Fitting a minibinder to a DUF488 domain-containing protein

How does a small helical protein grip a surface made largely of loops, where flexible arginines and lysines surround a few nonpolar side chains? Any polar group it covers gives up water and needs something in return. This is the problem posed by a site on a DUF488 domain-containing protein from Micrococcales. All structures and binding outcomes here are computed, not measured.

Target sequence: MIGIGYEGLSVDQLVARLQADGVEVLVDVRMTPLSRKPGFSKRALSEALSAAGIRYLHDRRLGNPKDNRAAYADASSDAGATARARYREIISSGDGAAAVRDLAALAEERAVAVLCFEADQAHCHREQVIAAVAGSAVLV

Starting binder, 81 residues: QFPLSDAQIEYLFSVVRRKMSPRQARRFERRFRRKVRLKRRGRRPPPVSEFLDGIDEDALELALDEAFDDEDLEAFIDFLE

Here is the predicted structure of the unmutated complex.
């Protein structure tokens, strides 16, 4: 399972990268899948991916709350560590843990990519989603 | 058919007014009402990317999170697109 950020990409460039990596399913982990960037809001993105034979899913349970995102830009700060700990708690229990299990099950059957905005995966919660799924696969 | 009631729209506007500056809130409300009018007349509204241009997306996301449960949020996103 891989991560991809759409910062700096057109929809066509995103699709080309997903095809090159053999991705079958894109899972959108944005809290709110709306963008002023043309083609990157939920319906438009889903339609572009479908035209390329790639399935689109949105899972809000894996979203990072808006007030928890800014601190991700500085991985070495106390605020950055606190934000990452908060997100880890979100995906470790309740609906978040269920979403990780669902994503892990999907990734066993299909080539999956997880999508959020940031080009740098270290600045996005998707890195933690990938790690959580990898931990699930080891326990299975 | 429009998925949200007049009461839900007015509630959303009240939350938007608390989360955004007066200028941003008026811009959102004008664009939203325009989209509703265009859809009622059977006309194609502008893309959602144009709707969001010049809107404080951070404040909008907070307003949507306050105003809607998950089901209503999905319906709102569908309506905008």
């Amino acid at each position: 399972m891989i991560g991809i950020g759409y910062e700096g990409l057109s929809v066509d460039q995103l699709v080309a990268r997903l095809q090159a990596d053999g991705v079958e399913v894109l899972v959108d982990v944005r809290m709110t899948p709306l963008s002023r960037k043309p083609g990157f809001s939920k319906r438009a993105l889903s339609e572009a991916l479908s035209a390329a034979g790639i399935r689109y899913l949105h899972d809000r349970r894996l979203g990072n709350p808006k007030d928890n995102r800014a601190a991700y830009a500085d991985a070495s700060s106390d605020a950055g560590a606190t934000a990452r700990a908060r997100y880890r708690e979100i995906i470790s229990s309740g609906d978040g843990a269920a979403a990780v299990r669902d994503l892990a099950a999907l990734a066993e059957e299909r080539a999956v990519a997880v999508l959020c905005f940031e080009a740098d995966q270290a600045h996005c919660h998707r890195e933690q989603v990938i790690a959580a799924v990898a931990g699930s696969a080891v326990l299975v | 058919q429009f998925p949200l009631s007049d009461a839900q729209i007015e509630y959303l506007f009240s939350v938007v007014r608390r989360k955004m500056s007066p200028r941003q809130a008026r811009r959102f409300e004008r664009r939203f009402r325009r989209k509703v009018r265009l859809k009622r007349r059977g006309r194609r509204p502008p893309p959602v990317s144009e709707f969001l241009d010049g809107i404080d997306e951070d404040a909008l996301e907070l307003a949507l999170d306050e105003a809607f449960d998950d089901e209503d949020l999905e319906a709102f996103i569908d309506f905008l697109e």

What does Ser49Pro do to the strength of the complex? It is predicted to strengthen it. In binder helix 3, proline rests against target Arg36 and Pro38 just as serine does, while binder Leu52 loses contact with target Leu34. The contacts do not explain the gain, though proline may stiffen the local backbone. This variant becomes the parent sequence, the best design so far and the basis for further mutations.

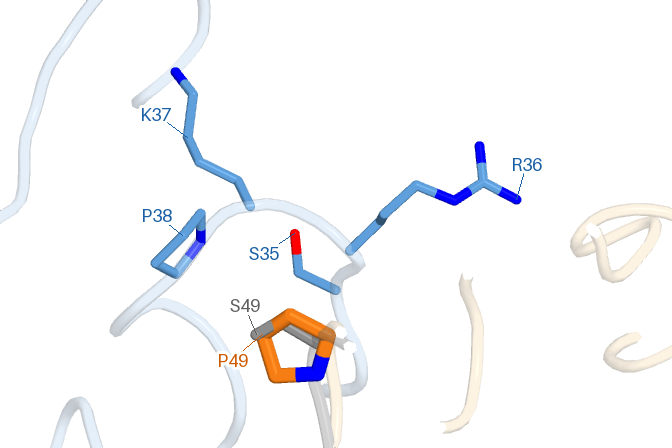
Ser49Pro, with the old side chain gray, the new one orange, and target Ser35, Arg36, Lys37 and Pro38 blue. The close-ups each come from a single predicted structure, whose polar contacts are dashed; only those that persist from model to model count as bonds in the text.

Is Asp65Glu + Leu80Val + Glu81Asp worse at binding than the parent sequence? No, it is predicted to be better. In helix 4, Asp65's salt bridge to target Arg60 gives way to Glu65's bridge to Arg69, contact with Met31, Pro65 and Lys66, and a hydrogen bond to the Lys66 backbone. Val80 in helix 5 draws back from target Leu34. Terminal Asp81 keeps hydrogen bonding to target Arg43 and trades Ser41, Lys42 and Ala44 for Leu34. Some contacts lapse, including binder Asp70's bridge to target Arg60. Glutamate's longer reach plausibly helps, but the credit cannot be divided. All three mutations carry forward.

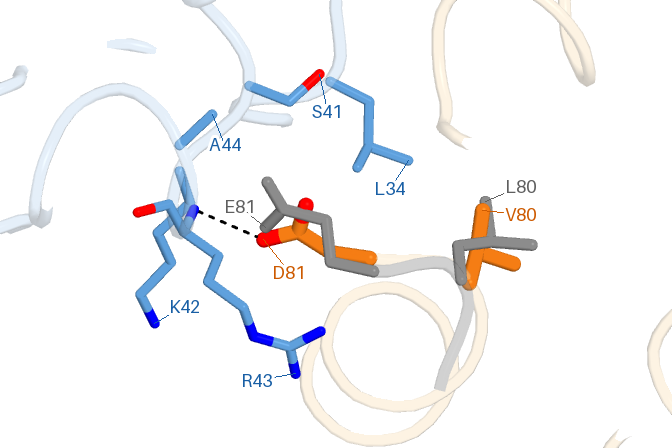
Glu81Asp and Leu80Val beside target Leu34, Ser41, Lys42, Arg43 and Ala44.

Is Pro49Leu + Glu61Gln a stronger or weaker binder than the parent sequence? Much weaker, by prediction, and it is dropped. In the parent, Pro49 meets target Arg36, while Glu61 in helix 4 lies against target Thr32 and Lys66 and pairs with Arg69. Losing that charge may matter, but the variant cannot be placed reliably enough to tell.

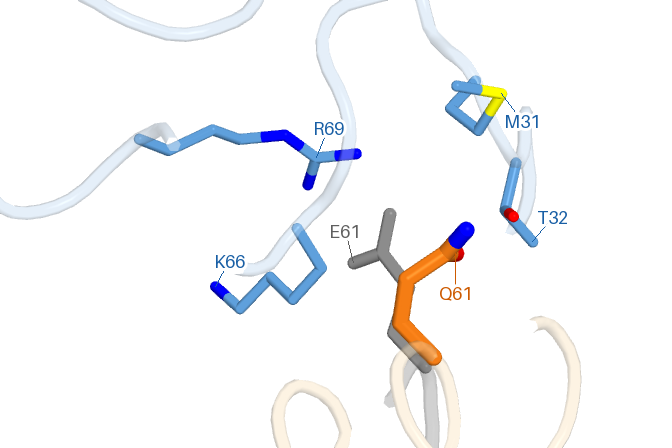
Glu61Gln overlaid on the parent's pose, near target Thr32, Lys66 and Arg69.

Where does Asp58Trp + Glu61Trp stand relative to the parent sequence? Far behind in modelled binding, so the parent stays. Both helix 4 tryptophans find target surface, Trp58 at Lys66 and Ala70, and Trp61 at Thr32, Leu34 and Lys66. However, the acids' salt bridges to target Lys66 and Arg69 disappear. Aromatic bulk seems a poor substitute for charge pairing here.

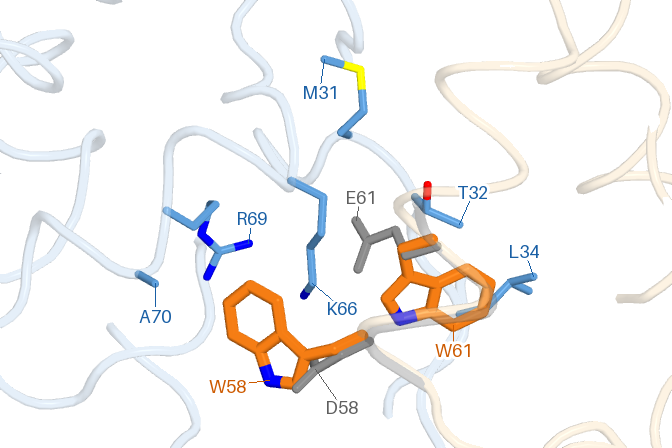
Asp58Trp and Glu61Trp with target Thr32, Leu34, Lys66, Arg69 and Ala70.

Does Arg44Pro + Glu65Asp help or harm binding? It harms predicted binding greatly and is not kept. Binder loop position 44 has no lasting target contact in either form. The shorter Asp65 leaves target Met31, Pro65, Lys66 and Arg69 to pair with Arg60, and the binder shifts. That rearrangement may be the cost, though this variant isolates neither mutation.

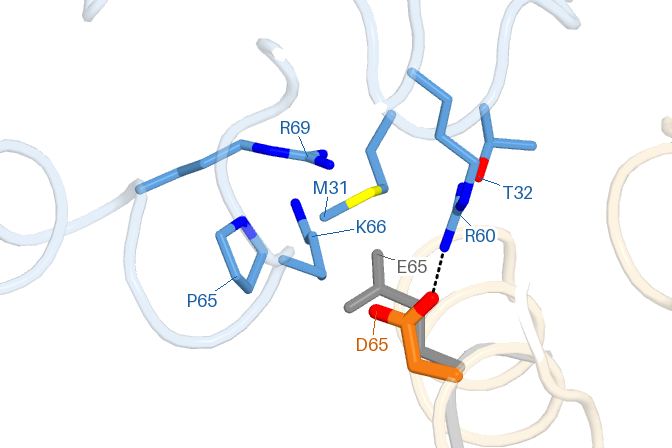
Glu65Asp among target Met31, Arg60, Pro65, Lys66 and Arg69.

What does Leu52Phe + Glu65Asp + Val80Leu do to the complex? It weakens it sharply in the calculation, leaving no trustworthy arrangement, and is discarded. The parent's Leu52, in helix 3, fits against target Leu34 and Ser35, and Val80 grazes the same leucine. Enlarging both might crowd that loop, but Glu65 is shortened too, so the cause is unresolved.

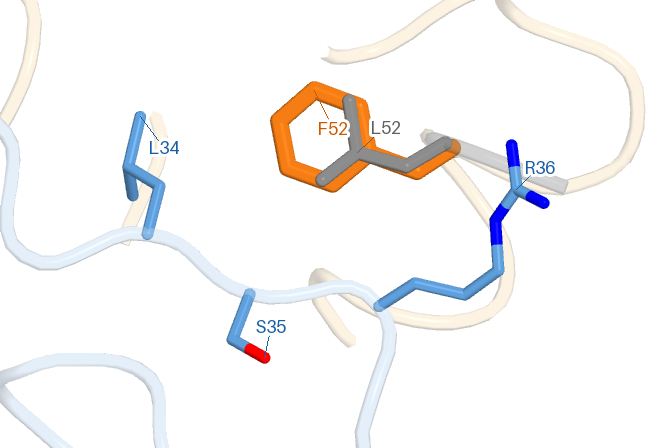
Leu52Phe next to target Leu34, Ser35 and Arg36.

Is Glu57Gln worse at binding than the parent sequence? Yes, it is predicted to be far worse, and the parent stands. Glu57 in helix 4 forms a salt bridge with target Arg36. Neutral Gln57 instead hydrogen bonds to the target's Pro33 backbone and touches Leu34 and Lys42. An amide can donate a hydrogen bond where a carboxylate cannot, but in this sequence context the exchange apparently does not pay.

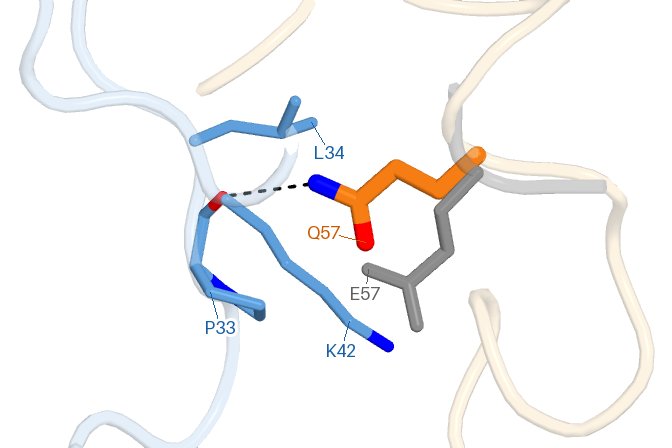
Glu57Gln, with the old binder overlaid on the new pose, near target Pro33, Leu34 and Lys42.

Is Pro49Asn + Asp58Arg + Asp70Gln a stronger or weaker binder? It is expected to be much weaker and is set aside. Asn49 retains contact with target Arg36 and adds Pro38, and Gln70 in helix 5 lies more fully against target Arg60. Arg58 still touches target Lys66, but a salt bridge has become a meeting of positive charges, a plausible source of the loss.

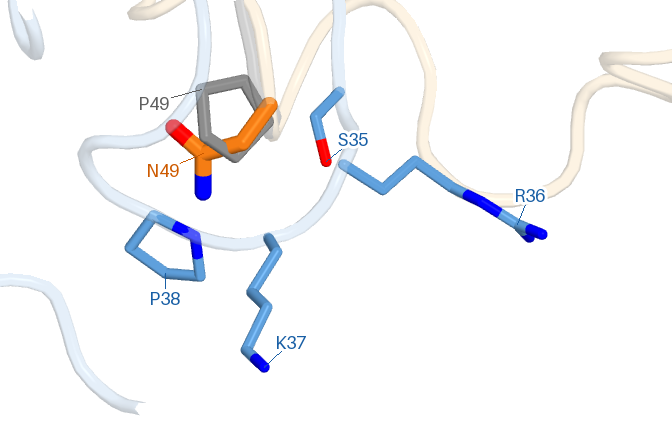
Pro49Asn alongside target Ser35, Arg36, Lys37 and Pro38.

Where does Asp53Leu + Ile55Val + Asp70Glu stand against the parent sequence? Far behind in predicted binding, so it goes no further. In the binder's loop, position 53 loses its faint contact with target Arg36, and position 55 loses its backbone hydrogen bond to that residue. The binder shifts, and position 70, formerly skimming target Arg60, sits near target Asp95. Both the loosened loop and repulsion between acids could contribute.

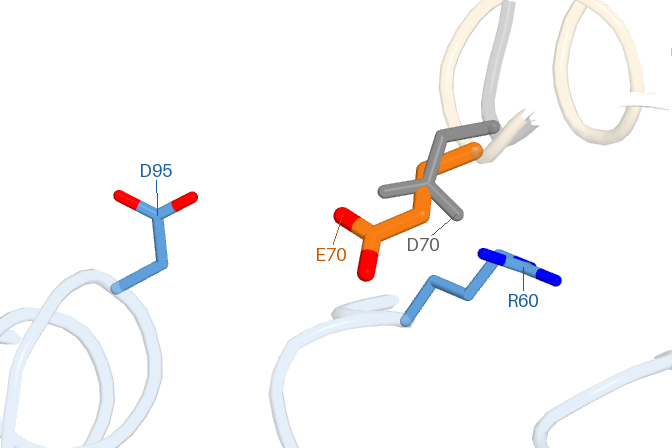
Asp70Glu with target Arg60 and Asp95.

Does Glu57Gln + Glu65Asp + Asp69Asn help or harm? Neither, really: computed binding is about the same, and the parent is retained. Gln57 exchanges the bridge to target Arg36 for a hydrogen bond to the Leu34 backbone. Asp65 keeps only the bond to the target's Lys66 backbone, and binder loop position 69 stays off the interface. Binder Asp70 gains a bridge to target Arg60, which may offset the losses. Since Glu57Gln alone is so costly, its effect evidently depends on its company.

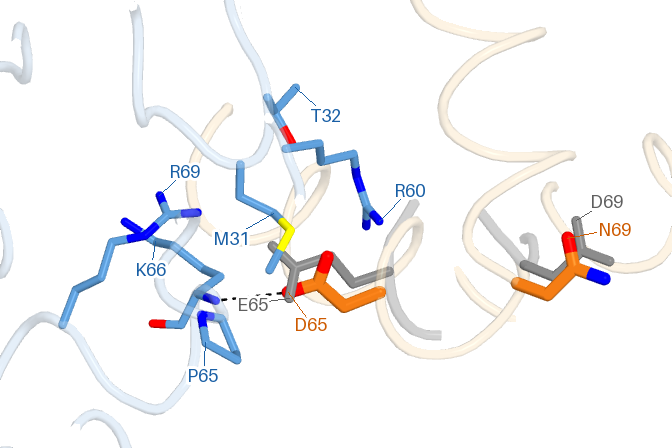
Glu65Asp and Asp69Asn with target Arg60, Pro65, Lys66 and Arg69.

What does Leu64Met + Leu73Met + Glu74Leu do to the strength of the complex? It greatly lowers the predicted strength and is rejected. In the parent, Leu64 brushes target Thr32, Leu73 in helix 5 leans on target Arg60, and Glu74 pairs with target Lys42 and Arg60. Leucine cannot make those salt bridges, which may explain the loss, though the variant has no dependable placement to inspect.

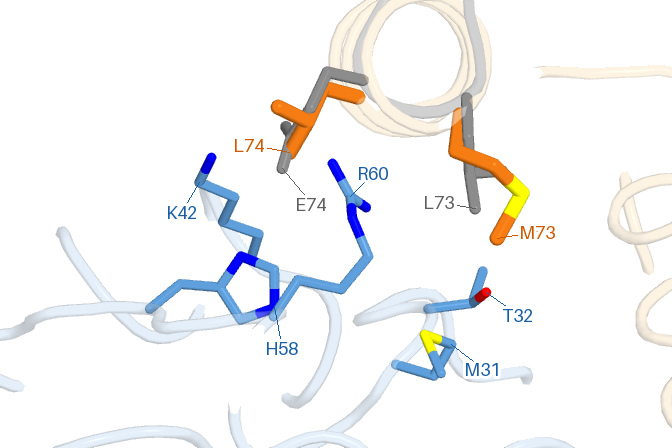
Glu74Leu and Leu73Met overlaid on the parent's pose, near target Lys42, His58 and Arg60.

Is Glu61Gln + Leu62Val + Glu65Arg worse at binding than the parent sequence? Yes, far worse by prediction, and it is dropped. It removes both helix 4 acids that pair with target Arg69 and trims the leucine lying against target Lys66 and Asp67. No credible complex emerges, so repulsion of the new arginine by this basic patch is only a reasonable guess.

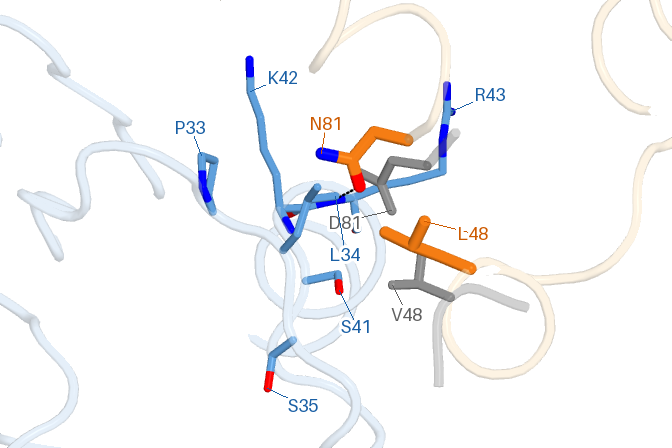

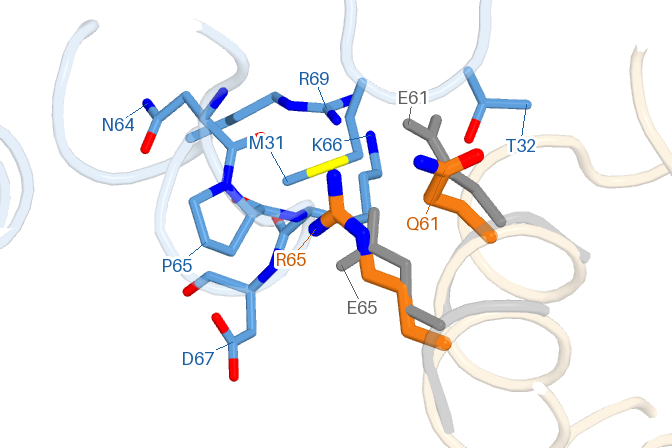The first close-up shows Asp81Asn and Val48Leu near target Leu34, Ser41, Lys42 and Arg43, and the second shows Glu61Gln and Glu65Arg overlaid on the parent's pose near target Thr32, Lys66 and Arg69.

Is Val48Leu + Asp70Gln + Asp81Asn, tried just before that variant on the same parent, a stronger or weaker binder? Much weaker in the model, and it is not kept. Leu48 in helix 3 preserves valine's contacts with target Leu34 and Ser41, and Gln70 settles against target Arg60. Asn81 hydrogen bonds to the target backbone at Lys42 and Arg43 but leaves Leu34. Removing negative charge near these basic residues may outweigh the contacts gained.

Where does Glu61Tyr + Ile77Asn stand relative to the parent sequence? Far behind in expected binding, with no reliable placement, so the parent stays. Tyrosine cannot replace Glu61's salt bridge to target Arg69, and asparagine puts a polar group where Ile77 of helix 5 covers target Thr32, Pro33 and Leu34. Either change could be responsible.

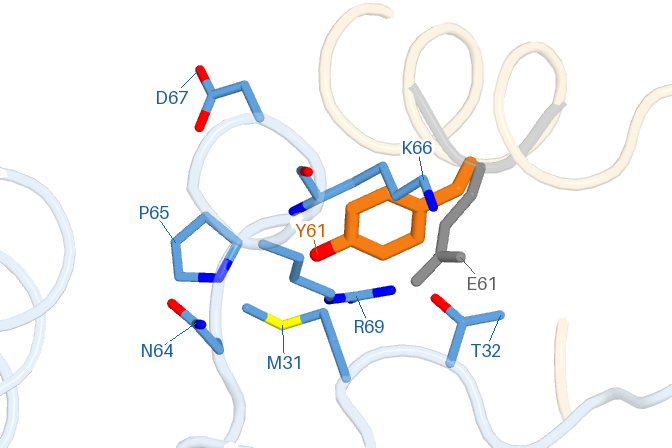
Glu61Tyr overlaid on the parent's pose, near target Thr32, Lys66 and Arg69.

Does Asp81Asn alone help or harm binding? It harms predicted binding severely and is discarded. The parent's Asp81 rests against target Leu34 and Arg43 and hydrogen bonds with the latter, whereas the variant finds no convincing position. Asparagine is nearly the same size, so the lost charge or altered hydrogen bonding is the likely cause.

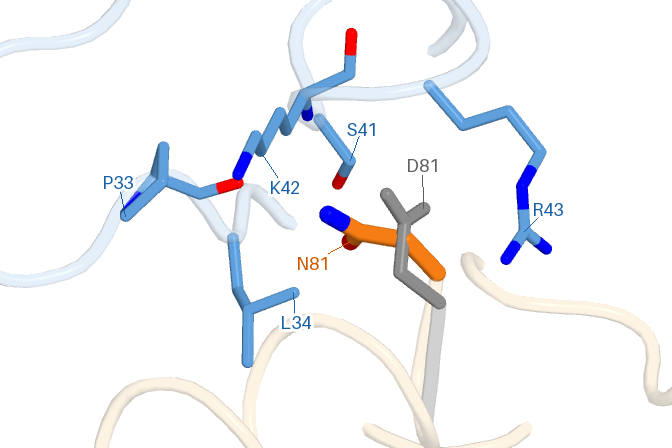
Asp81Asn overlaid on the parent's pose, near target Leu34, Lys42 and Arg43.

What does Lys35Ile + Glu57Gln + Leu73Gln do to the complex? It is predicted to strengthen it, and this becomes the parent sequence. Binder position 35, in helix 2, remains off the interface. Gln57 trades the bridge to target Arg36 for a hydrogen bond to the Leu34 backbone. Gln73 keeps leucine's contact with target Arg60 and adds a hydrogen bond, as suits an amide beside a guanidinium group. Binder Asp70 also pairs with that arginine, and Val80 closes on target Leu34. Better engagement of Arg60 may drive the gain, but no mutation earns the credit alone.

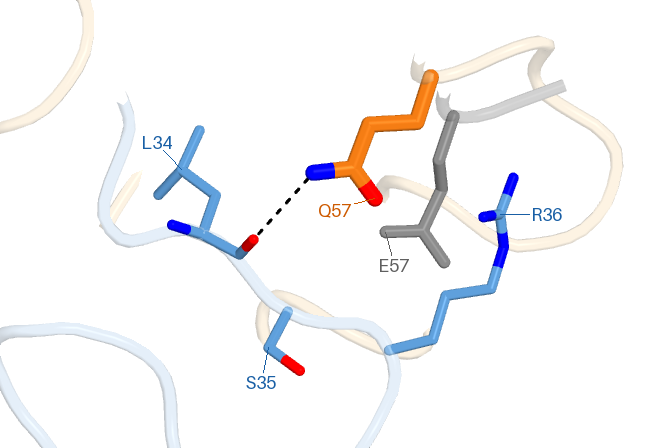
Glu57Gln beside target Leu34, Ser35 and Arg36.

Is Arg44Pro worse at binding than this parent sequence? No, their predicted binding is comparable, and the mutation is not adopted. The binder's loop Arg44 lies near the similarly charged target Arg43, while proline makes no lasting contact. Any repulsion relieved appears too small to matter.

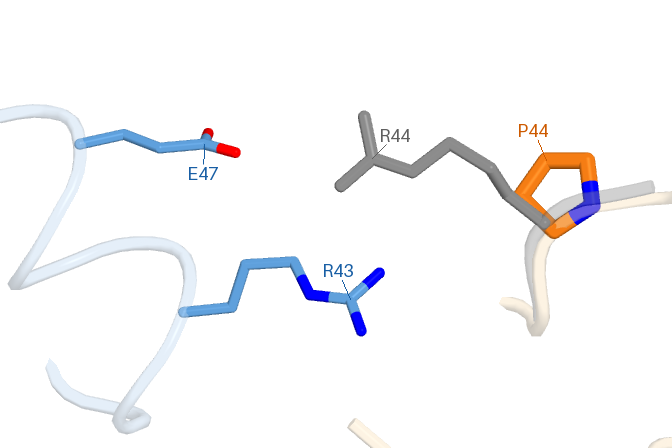
Arg44Pro with target Arg43 and Glu47.

Is Ala59Gly + Asp72Gln a stronger or weaker binder? Stronger, by prediction, and both mutations carry forward. Neither position 59 in helix 4 nor position 72 in helix 5 holds a target contact before or after, so the contacts do not explain this gain.

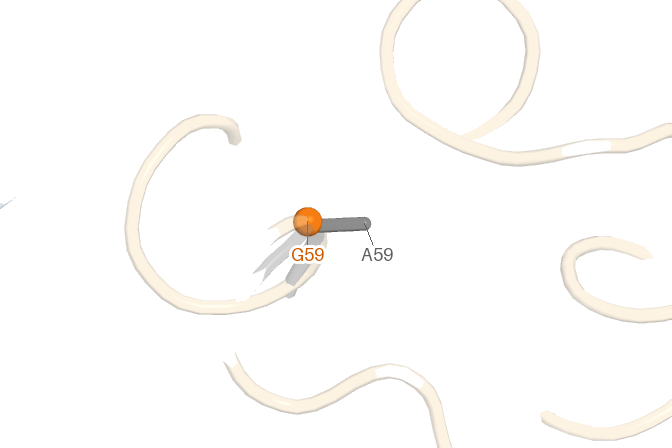
Ala59Gly, with no target residue close enough to be drawn.

Where does Pro49Asp + Glu65Asn + Glu74Pro stand against the parent sequence? Far behind in computed binding, and it is dropped. Asp49 still meets target Arg36, but Asn65 merely skims target Arg60 and Lys66, losing glutamate's backbone bond and salt bridge. Pro74 touches target Arg60 without the bridges to it and Lys42 or the hydrogen bond to His58, and may distort helix 5. Binder Val48 and Leu52 also lose contacts, suggesting damage across the interface.

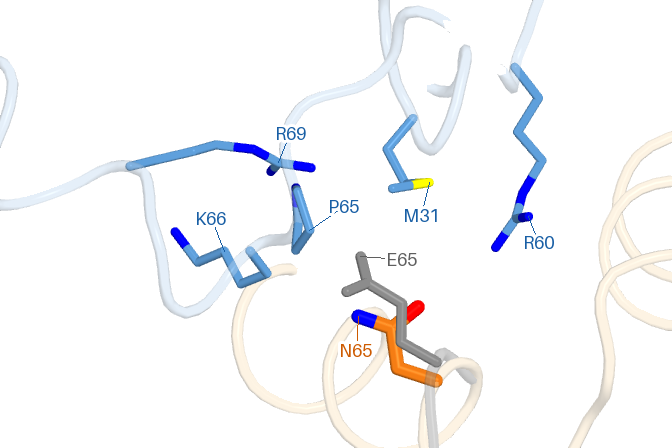
Glu65Asn among target Met31, Arg60, Pro65, Lys66 and Arg69.

The best design overall is Lys35Ile + Ser49Pro + Glu57Gln + Ala59Gly + Asp65Glu + Asp72Gln + Leu73Gln + Leu80Val + Glu81Asp. It is predicted to bind far better than the starting binder, with a confidently modelled interface.

Its sequence: QFPLSDAQIEYLFSVVRRKMSPRQARRFERRFRRIVRLKRRGRRPPPVPEFLDGIDQDGLELALEEAFDDEQQEAFIDFVD

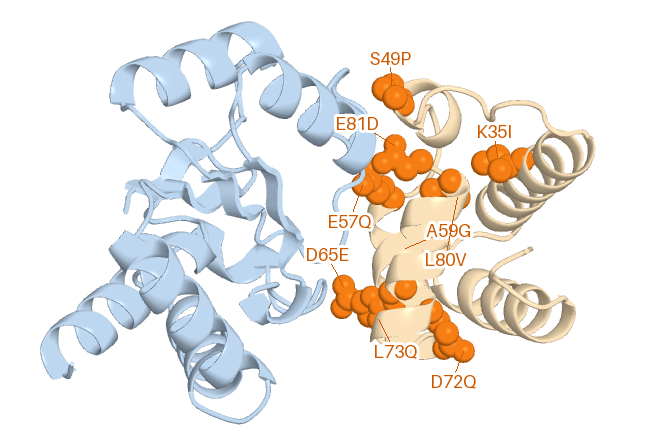
The whole final complex, with the target pale blue, the binder pale orange, and side chains that differ from the start as orange spheres.

What, then, does this target want from a binder? The predictions favor acids placed to meet its basic side chains. On binder helix 4, Asp58 pairs with target Lys66, while Glu61 and Glu65 pair with target Arg69. On helix 5, Asp70 and Glu74 engage target Arg60, and Glu74 and Asp78 engage target Lys42. Terminal Asp81 hydrogen bonds with target Arg43 and is favored over its neutral amide.

They also favor moderately sized nonpolar side chains around target Leu34, supplied by binder Val48, Leu52, Ile77 and Val80. Binder Pro49 and the backbone at Leu52 and Ile55 hold target Arg36. Glutamines at binder positions 57 and 73 offer hydrogen bonds, although Gln57 fares well only in combination.

The predictions argue against combinations that replace the acids at binder positions 58, 61, 65 or 74 with neutral, bulky or positive residues, or that disturb the loop at 53 to 55. Shortening Glu65 is risky, though tolerated in one setting, so each mutation is best judged in the sequence that will carry it.